The target is a LysR substrate-binding domain-containing protein from an unclassified Roseateles, and the sequence used may represent one domain of it. The binding site spans target residues around Leu59 and Glu60, a strand and loop from Val75 to Glu79, the segment from Gln93 to Gly98, and the stretch from Ala128 to Leu134.

Target sequence: MFPSARRRGVIRRWVASRLGLRLLAKPAPSRHNALAYIAGHHGLAAKGLIEAIPDSGGLEALCLQALGLGLRSRVVRLEAGSLNRLQLPCLVQHEQLGWMPLVAVHEAHVTVQHPLQGRVSLPRDAWAMAFMGLALEFRPAP

Starting design, a 65-residue minibinder: MYSREEIKRMARGFLASVDYEDPDAEAEGERLLRLLEDNRSKFTPNAFRNYREGLEFAIRQARRR

Backbone model:
């Protein structure tokens, strides 16, 4: 039985209709989608690069890619249980799936923009098993 | 001999808590990176890359001090 099932009768997925044509052609890399989400939150996505942003390169490359979209970034290291201090939305690193937006932090759950499923809520203990302890916070570059 | 889960726990613990001004920080990061590399077959390519990149970042930060 999944924990807290009565609060999750139907997990609302991000409706793929906004991205439906992209799913048919070939999904964009997950880093691309993560940065597009953050840039869109700050009002930058309509003027950003249309070219796909690859999943390659380390954290410094990710920061440069964000800067190219008009986002200044700050690396944040987190001990377990410290997610409440993050400025949201931010990017958090999943050990298998890479960087994804963290949208909300609640007592028992986190909400992320999952690279395959869109917006989902995950139990904090399940997230903690895969979370690498690194986040990126963003604000618009001057 | 370490399992995949033990290696993950050590790497995440190090990444979350390392004091870059600790004179041993670079060496510990390098030790964990070698441990990860010696156990590459226990990881998917994505997970291996993500842990390697995290440890490399921490090592570079420790070297700047």
């Amino acid at each position: 039985m999944f924990p807290s099932a009565r609060r999750r009768g139907v997990i609302r997925r991000w409706v793929a209709s906004r991205l439906g044509l992209r799913l048919l052609a070939k999904p964009a890399p997950s880093r691309h989608n993560a940065l597009a989400y953050i840039a869109g939150h700050h009002g930058l996505a309509a003027k950003g690069l249309i070219e796909a942003i690859p999943d390659s390169g380390g954290l410094e490359a990710l920061c440069l890619q964000a800067l190219g979209l008009g986002l200044r970034s700050r690396v944040v290291r987190l001990e377990a249980g410290s997610l409440n201090r993050l400025q949201l939305p931010c990017l958090v690193q999943h050990e298998q799936l890479g960087w994804m937006p963290l949208v909300a932090v609640h007592e028992a759950h986190v909400t992320v923009q999952h690279p395959l499923q869109g917006r989902v809520s995950l139990p904090r203990d399940a997230w903690a098993m895969a979370f690498m302890g690194l986040a990126l916070e963003f604000r618009p570059a001057p | 001999m370490y399992s995949r889960e033990e290696i993950k726990r050590m790497a995440r613990g190090f990444l979350a808590s390392v004091d870059y001004e600790d004179p041993d920080a670079e060496a510990e990061g390098e030790r964990l990176l070698r441990l990860l590399e010696d156990n590459r077959s226990k990881f998917t390519p994505n997970a291996f890359r993500n842990y390697r990149e995290g440890l490399e970042f921490a090592i570079r930060q420790a070297r700047r001090r």

All structures and binding outcomes here come from computation, and none is measured. Each step mutates the baseline, the best design so far, and is compared with it.

Step 1 is K8W, in helix 1 of the binder, where Lys8 packs against the target's Glu95 and forms a salt bridge with it. Once K8W is made, the binder is predicted to grip the target more loosely than the baseline does. The variant has no reliably modelled binding position. Tryptophan probably suffers from being bulky and unable to pair with the carboxylate.

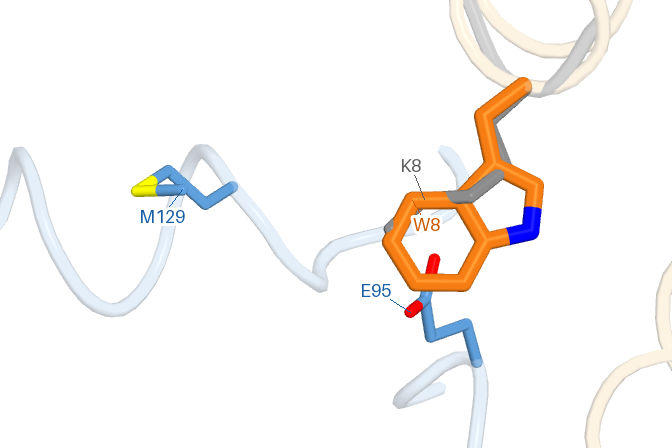
K8W overlaid on the earlier pose near target Glu95 and Met129, with the old side chain in gray, the new one in orange and target residues in blue. These views use one predicted model apiece and draw its polar contacts as dashes; some don't hold up in repeat predictions, and the text doesn't count them.

Step 2 is A16D, also in helix 1, where Ala16 only grazes the target's Arg77, Leu78 and Glu79. Per the model, A16D probably lowers affinity. No dependable complex emerges. Although Arg77 is nearby, aspartate may be repelled by Glu79 or be costly to bury beside Leu78.

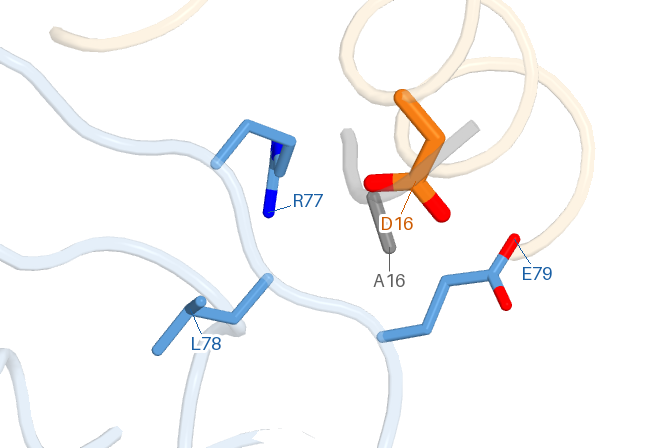
A16D with target Arg77, Leu78 and Glu79.

Step 3 is E56L, in helix 3, where Glu56 makes no consistent contact with the target. Provided E56L is present, the binder's hold is expected to tighten. Leu56 makes no consistent contact either, so the interface does not explain the gain, although leucine may stabilize the helix. E56L enters the baseline.

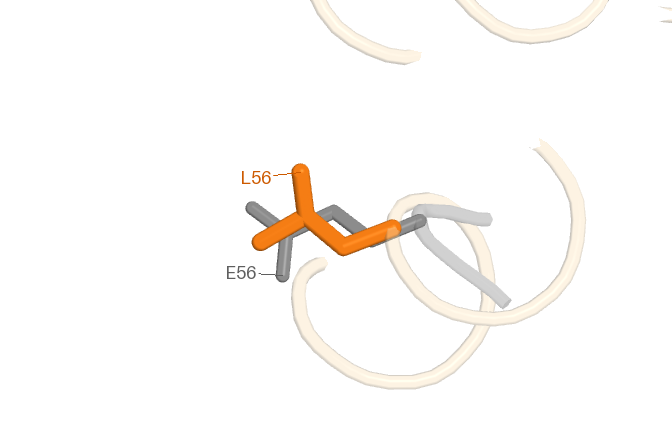
E56L, with no target residue close enough to be drawn.

Step 4 is Y51H, in helix 3. Tyr51 hydrogen-bonds to the target's Glu95 and packs against Glu95 and Met132. Y51H yields a binder predicted to grip about as firmly as the baseline. His51 keeps all these interactions, suggesting that another ring able to donate a hydrogen bond can serve. Elsewhere, the binder's Arg4 replaces Arg12 in a salt bridge with Glu95, Lys8 and Arg12 gain hydrogen bonds to the target backbone, and Phe57 loses its packing against target Glu60. The baseline retains tyrosine.

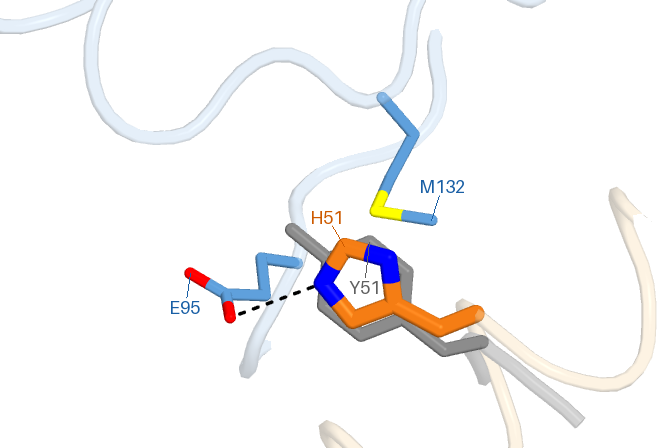
Y51H with target Glu95 and Met132.

Step 5 is Y51L, replacing the same tyrosine that contacts Glu95 and Met132. The predicted affinity of this variant comes out far behind the baseline. Its placement on the target is uncertain. Leucine lacks both the ring and the hydrogen-bond donor, and either loss could matter.

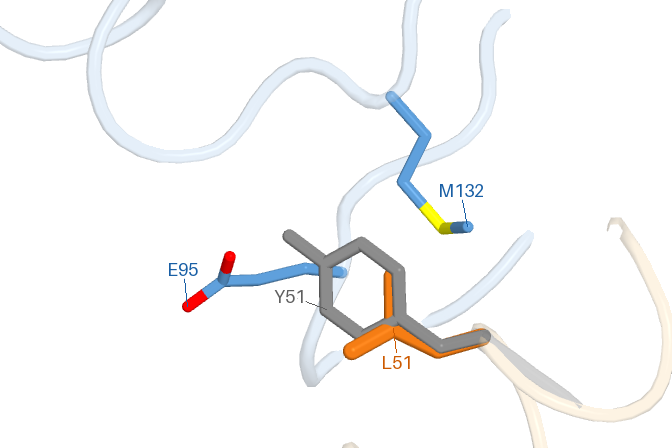
Y51L overlaid on the earlier pose, with target Glu95 and Met132.

Step 6 is L15F+Y51F. Leu15, in helix 1, lightly brushes the target's Arg77, Met132 and Leu134, while Tyr51 supplies its hydrogen bond to Glu95. Once both mutations are made, the modelled grip is much looser. The model finds no convincing arrangement. Loss of the hydroxyl and crowding by Phe15 are both plausible causes, and this step cannot separate them.

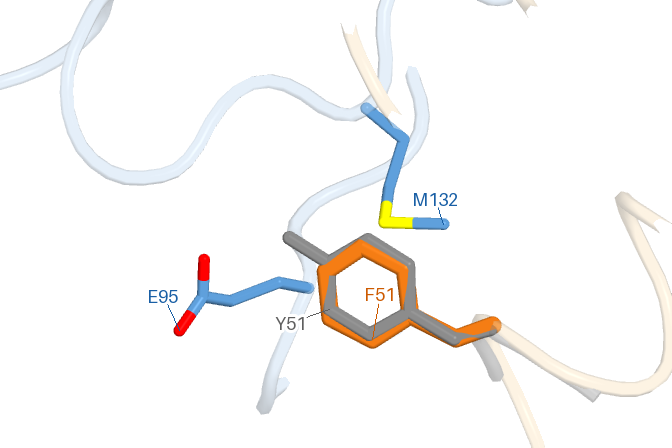
The Y51F mutation with target Glu95 and Met132.

Step 7 is R60M, in helix 3, where the binder's Arg60 forms a salt bridge with the target's Glu60. Per the model, R60M probably lowers affinity. Met60 makes no lasting contact, so the charge pair appears to be lost with nothing in its place.

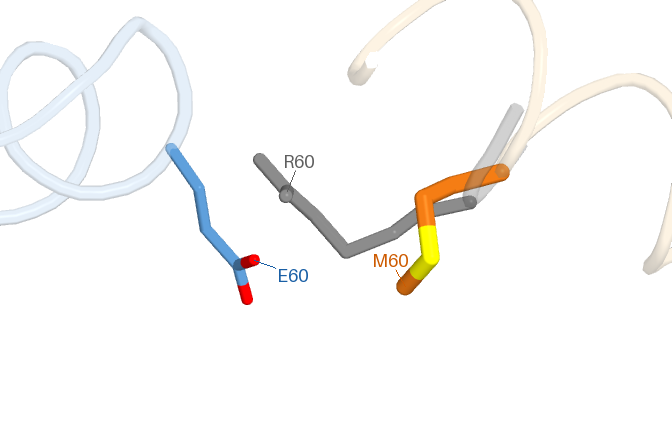
R60M with target Glu60.

Step 8 is R12M+Y51F. Arg12, in helix 1, forms a salt bridge with the target's Glu95, hydrogen-bonds to the Met129 backbone and packs against Met132. Tyr51 also contacts Glu95 and Met132. With this pair present, the hold is expected to loosen sharply. No trustworthy complex is obtained. Both mutations remove a polar partner of Glu95, and their separate contributions are unresolved.

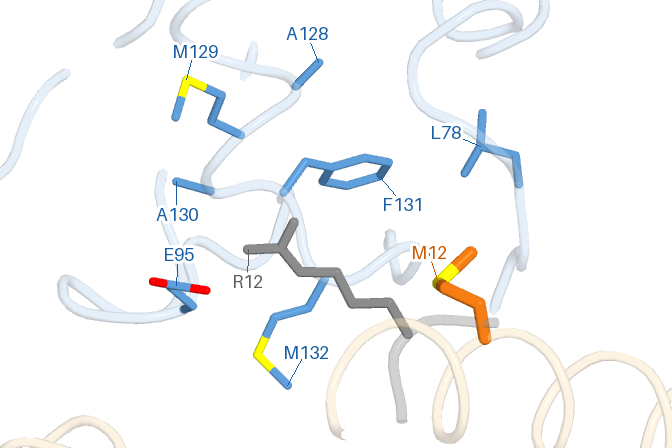
R12M overlaid on the earlier pose, with target residues including Glu95, Met129 and Met132.

Step 9 is V18E+E53L. Val18, in a binder loop, hydrogen-bonds through its backbone to the target's Arg77, and Glu53, in helix 3, packs against the target's Gly58. The pair yields a binder predicted to grip far less firmly. Its binding position is poorly defined. Glutamate could in principle keep the backbone bond, so the contacts offer no clear explanation, and neither mutation can be singled out.

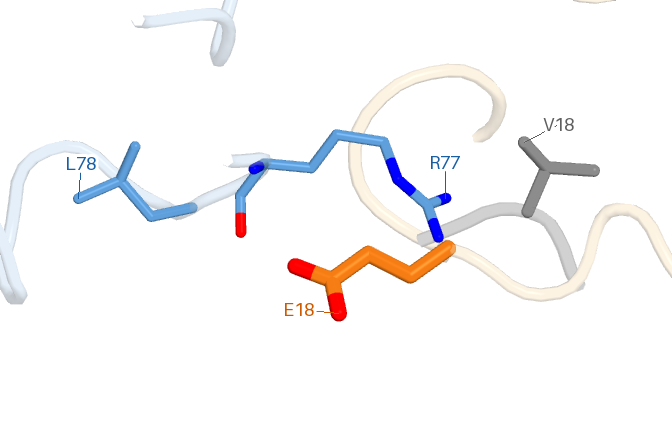
V18E overlaid on the earlier pose, with target Arg77 and Leu78.

Step 10 is R12Q, replacing the arginine that contacts the target's Glu95, Met129 and Met132. The predicted affinity comes out far ahead of the baseline. Gln12 gives up the salt bridge, but hydrogen-bonds to the backbones of Met129 and Phe131 and packs against Phe131. The binder's Lys8 also gains a bond to the Met129 backbone, and Ala16 now packs against target Leu78 and Glu79. The shorter, neutral amide seems to suit the exposed backbone and let helix 1 settle closer. R12Q joins E56L in the baseline.

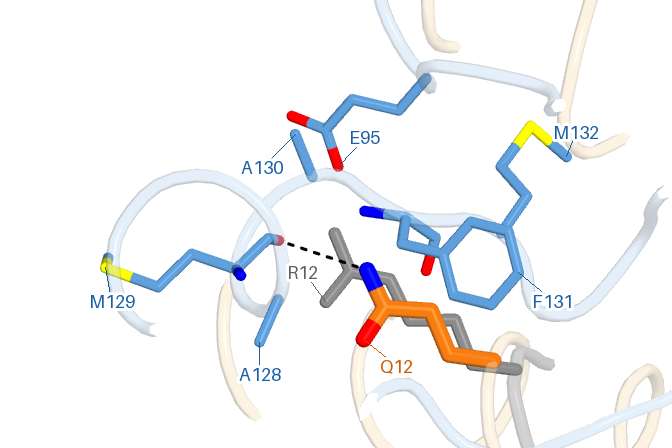
R12Q with target Glu95 and the stretch from Ala128 to Met132.

Step 11 is Y51F alone, removing the hydroxyl that bonds to the target's Glu95. Once it is made, the binder is predicted to grip far more loosely. The complex cannot be modelled with confidence. Since the ring is preserved, the hydrogen bond is the likely requirement, consistent with histidine being tolerated and leucine not. This mutation could also account for the losses in steps 6 and 8, leaving L15F and R12M unjudged.

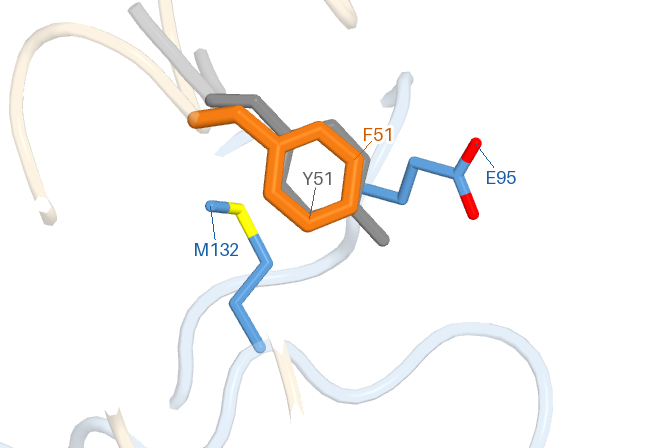
Y51F with target Glu95 and Met132.

Step 12 is N46D, in helix 3. Asn46 packs against the target's Gln96 and, in this baseline, hydrogen-bonds to its backbone. Per the model, N46D probably lowers affinity substantially. The variant lacks a dependable binding position. Aspartate has nearly the same shape but cannot donate a side-chain hydrogen bond, and its negative charge may be unfavorable near the target's Glu95.

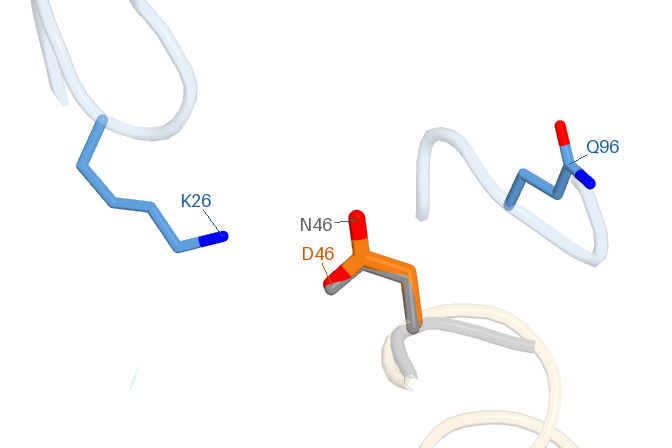
N46D with target Lys26 and Gln96.

Step 13 is G54S+R64K, both in helix 3. Gly54 has no consistent target contact, and Arg64 no longer maintains the salt bridge with target Glu60 seen in the starting design. Provided both mutations are present, the hold is expected to tighten. Ser54 adds a hydrogen bond to the target's Gln93, Lys64 makes no stable contact, and Asn46 loses its bond to the Gln96 backbone. The serine bond is a plausible source of the gain, but neither mutation is tested alone. Both enter the baseline.

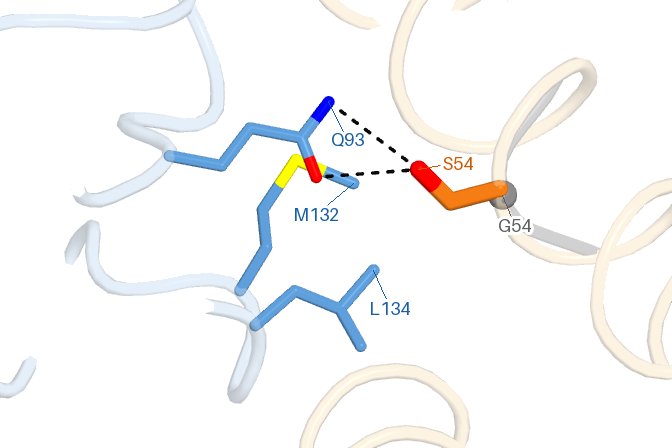
G54S with target Gln93, Met132 and Leu134.

Step 14 is N50F, in helix 3. Asn50 hydrogen-bonds to the backbone of the target's Glu95 and packs against Glu95 and Met132. N50F yields a binder predicted to grip much less firmly. No reliable complex is found. Phenylalanine cannot make that bond and is probably too large for the space.

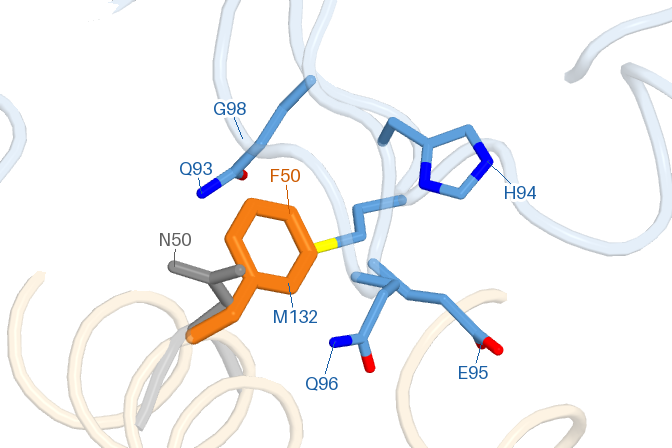
N50F overlaid on the earlier pose, with target residues including Glu95, Gln96 and Met132.

Step 15 is K8M+T44H. Lys8 packs and forms a salt bridge with the target's Glu95 and bonds to the Met129 backbone, while Thr44, in a binder loop, hydrogen-bonds to and packs against the target's Gln96. The predicted affinity comes out far behind the baseline. His44 preserves both Gln96 interactions, whereas Met8 only skims Glu95 and Met129. Loss of the lysine's charged amino group is the likelier cause, in line with K8W, although a cost from T44H is not excluded.

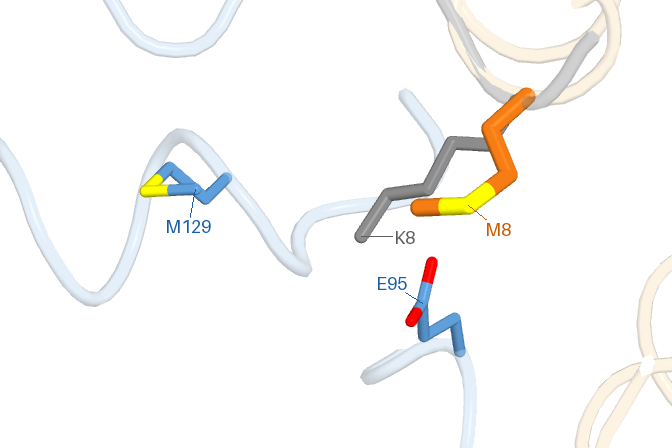
K8M with target Glu95 and Met129.

Step 16 is Q12Y. In this baseline, Gln12 bonds to the backbone of the target's Met129 and packs against Phe131. Once Q12Y is made, the modelled grip is far looser. The variant cannot be placed reliably. A large, rigid ring probably fails to fit where the compact amide meets the backbone, which agrees with glutamine also being favored over the longer arginine.

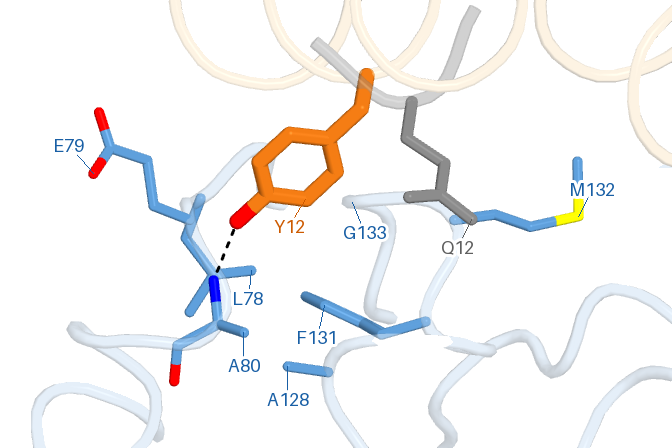
Q12Y with target residues including Leu78, Glu79, Phe131 and Met132.

The best design overall is that of step 13, carrying R12Q+G54S+E56L+R64K. Its interface is modelled with confidence, and it is predicted to bind far better than the starting design.

Final sequence: MYSREEIKRMAQGFLASVDYEDPDAEAEGERLLRLLEDNRSKFTPNAFRNYRESLLFAIRQARKR

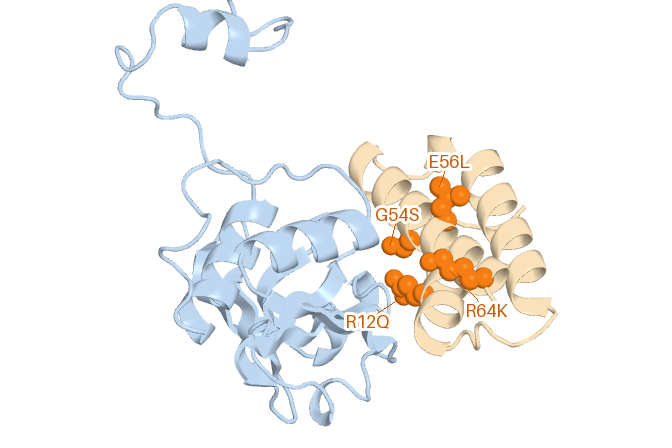
The final complex, with the target in pale blue, the binder in pale orange and side chains that differ from the start as orange spheres.

The predictions favor a binder that surrounds the target's Glu95 with polar partners: a positively charged lysine at position 8, a compact amide at 50, and a hydrogen-bonding ring, tyrosine or histidine, at 51. They favor glutamine at 12 against the target's Met129 backbone and Phe131, a small alanine at 16 beside Leu78 and Glu79, and asparagine at 46 beside Gln96. The binder's Arg60 supplies a useful salt bridge to target Glu60. Ser54, facing Gln93, is supported only together with Lys64, and Leu56 appears to help indirectly. The binder's Val18 and Tyr20 on target Arg77, Thr44 on Gln96, and Phe57 on Leu59, Glu60 and Val75 complete the interface, although none is tested alone.

The changes to avoid, according to the model, are bulky aromatics at binder positions 8, 12 and 50, aspartate at 16 or 46, and nonpolar replacements that remove the hydrogen bond at 51 or the charge at 8 or 60.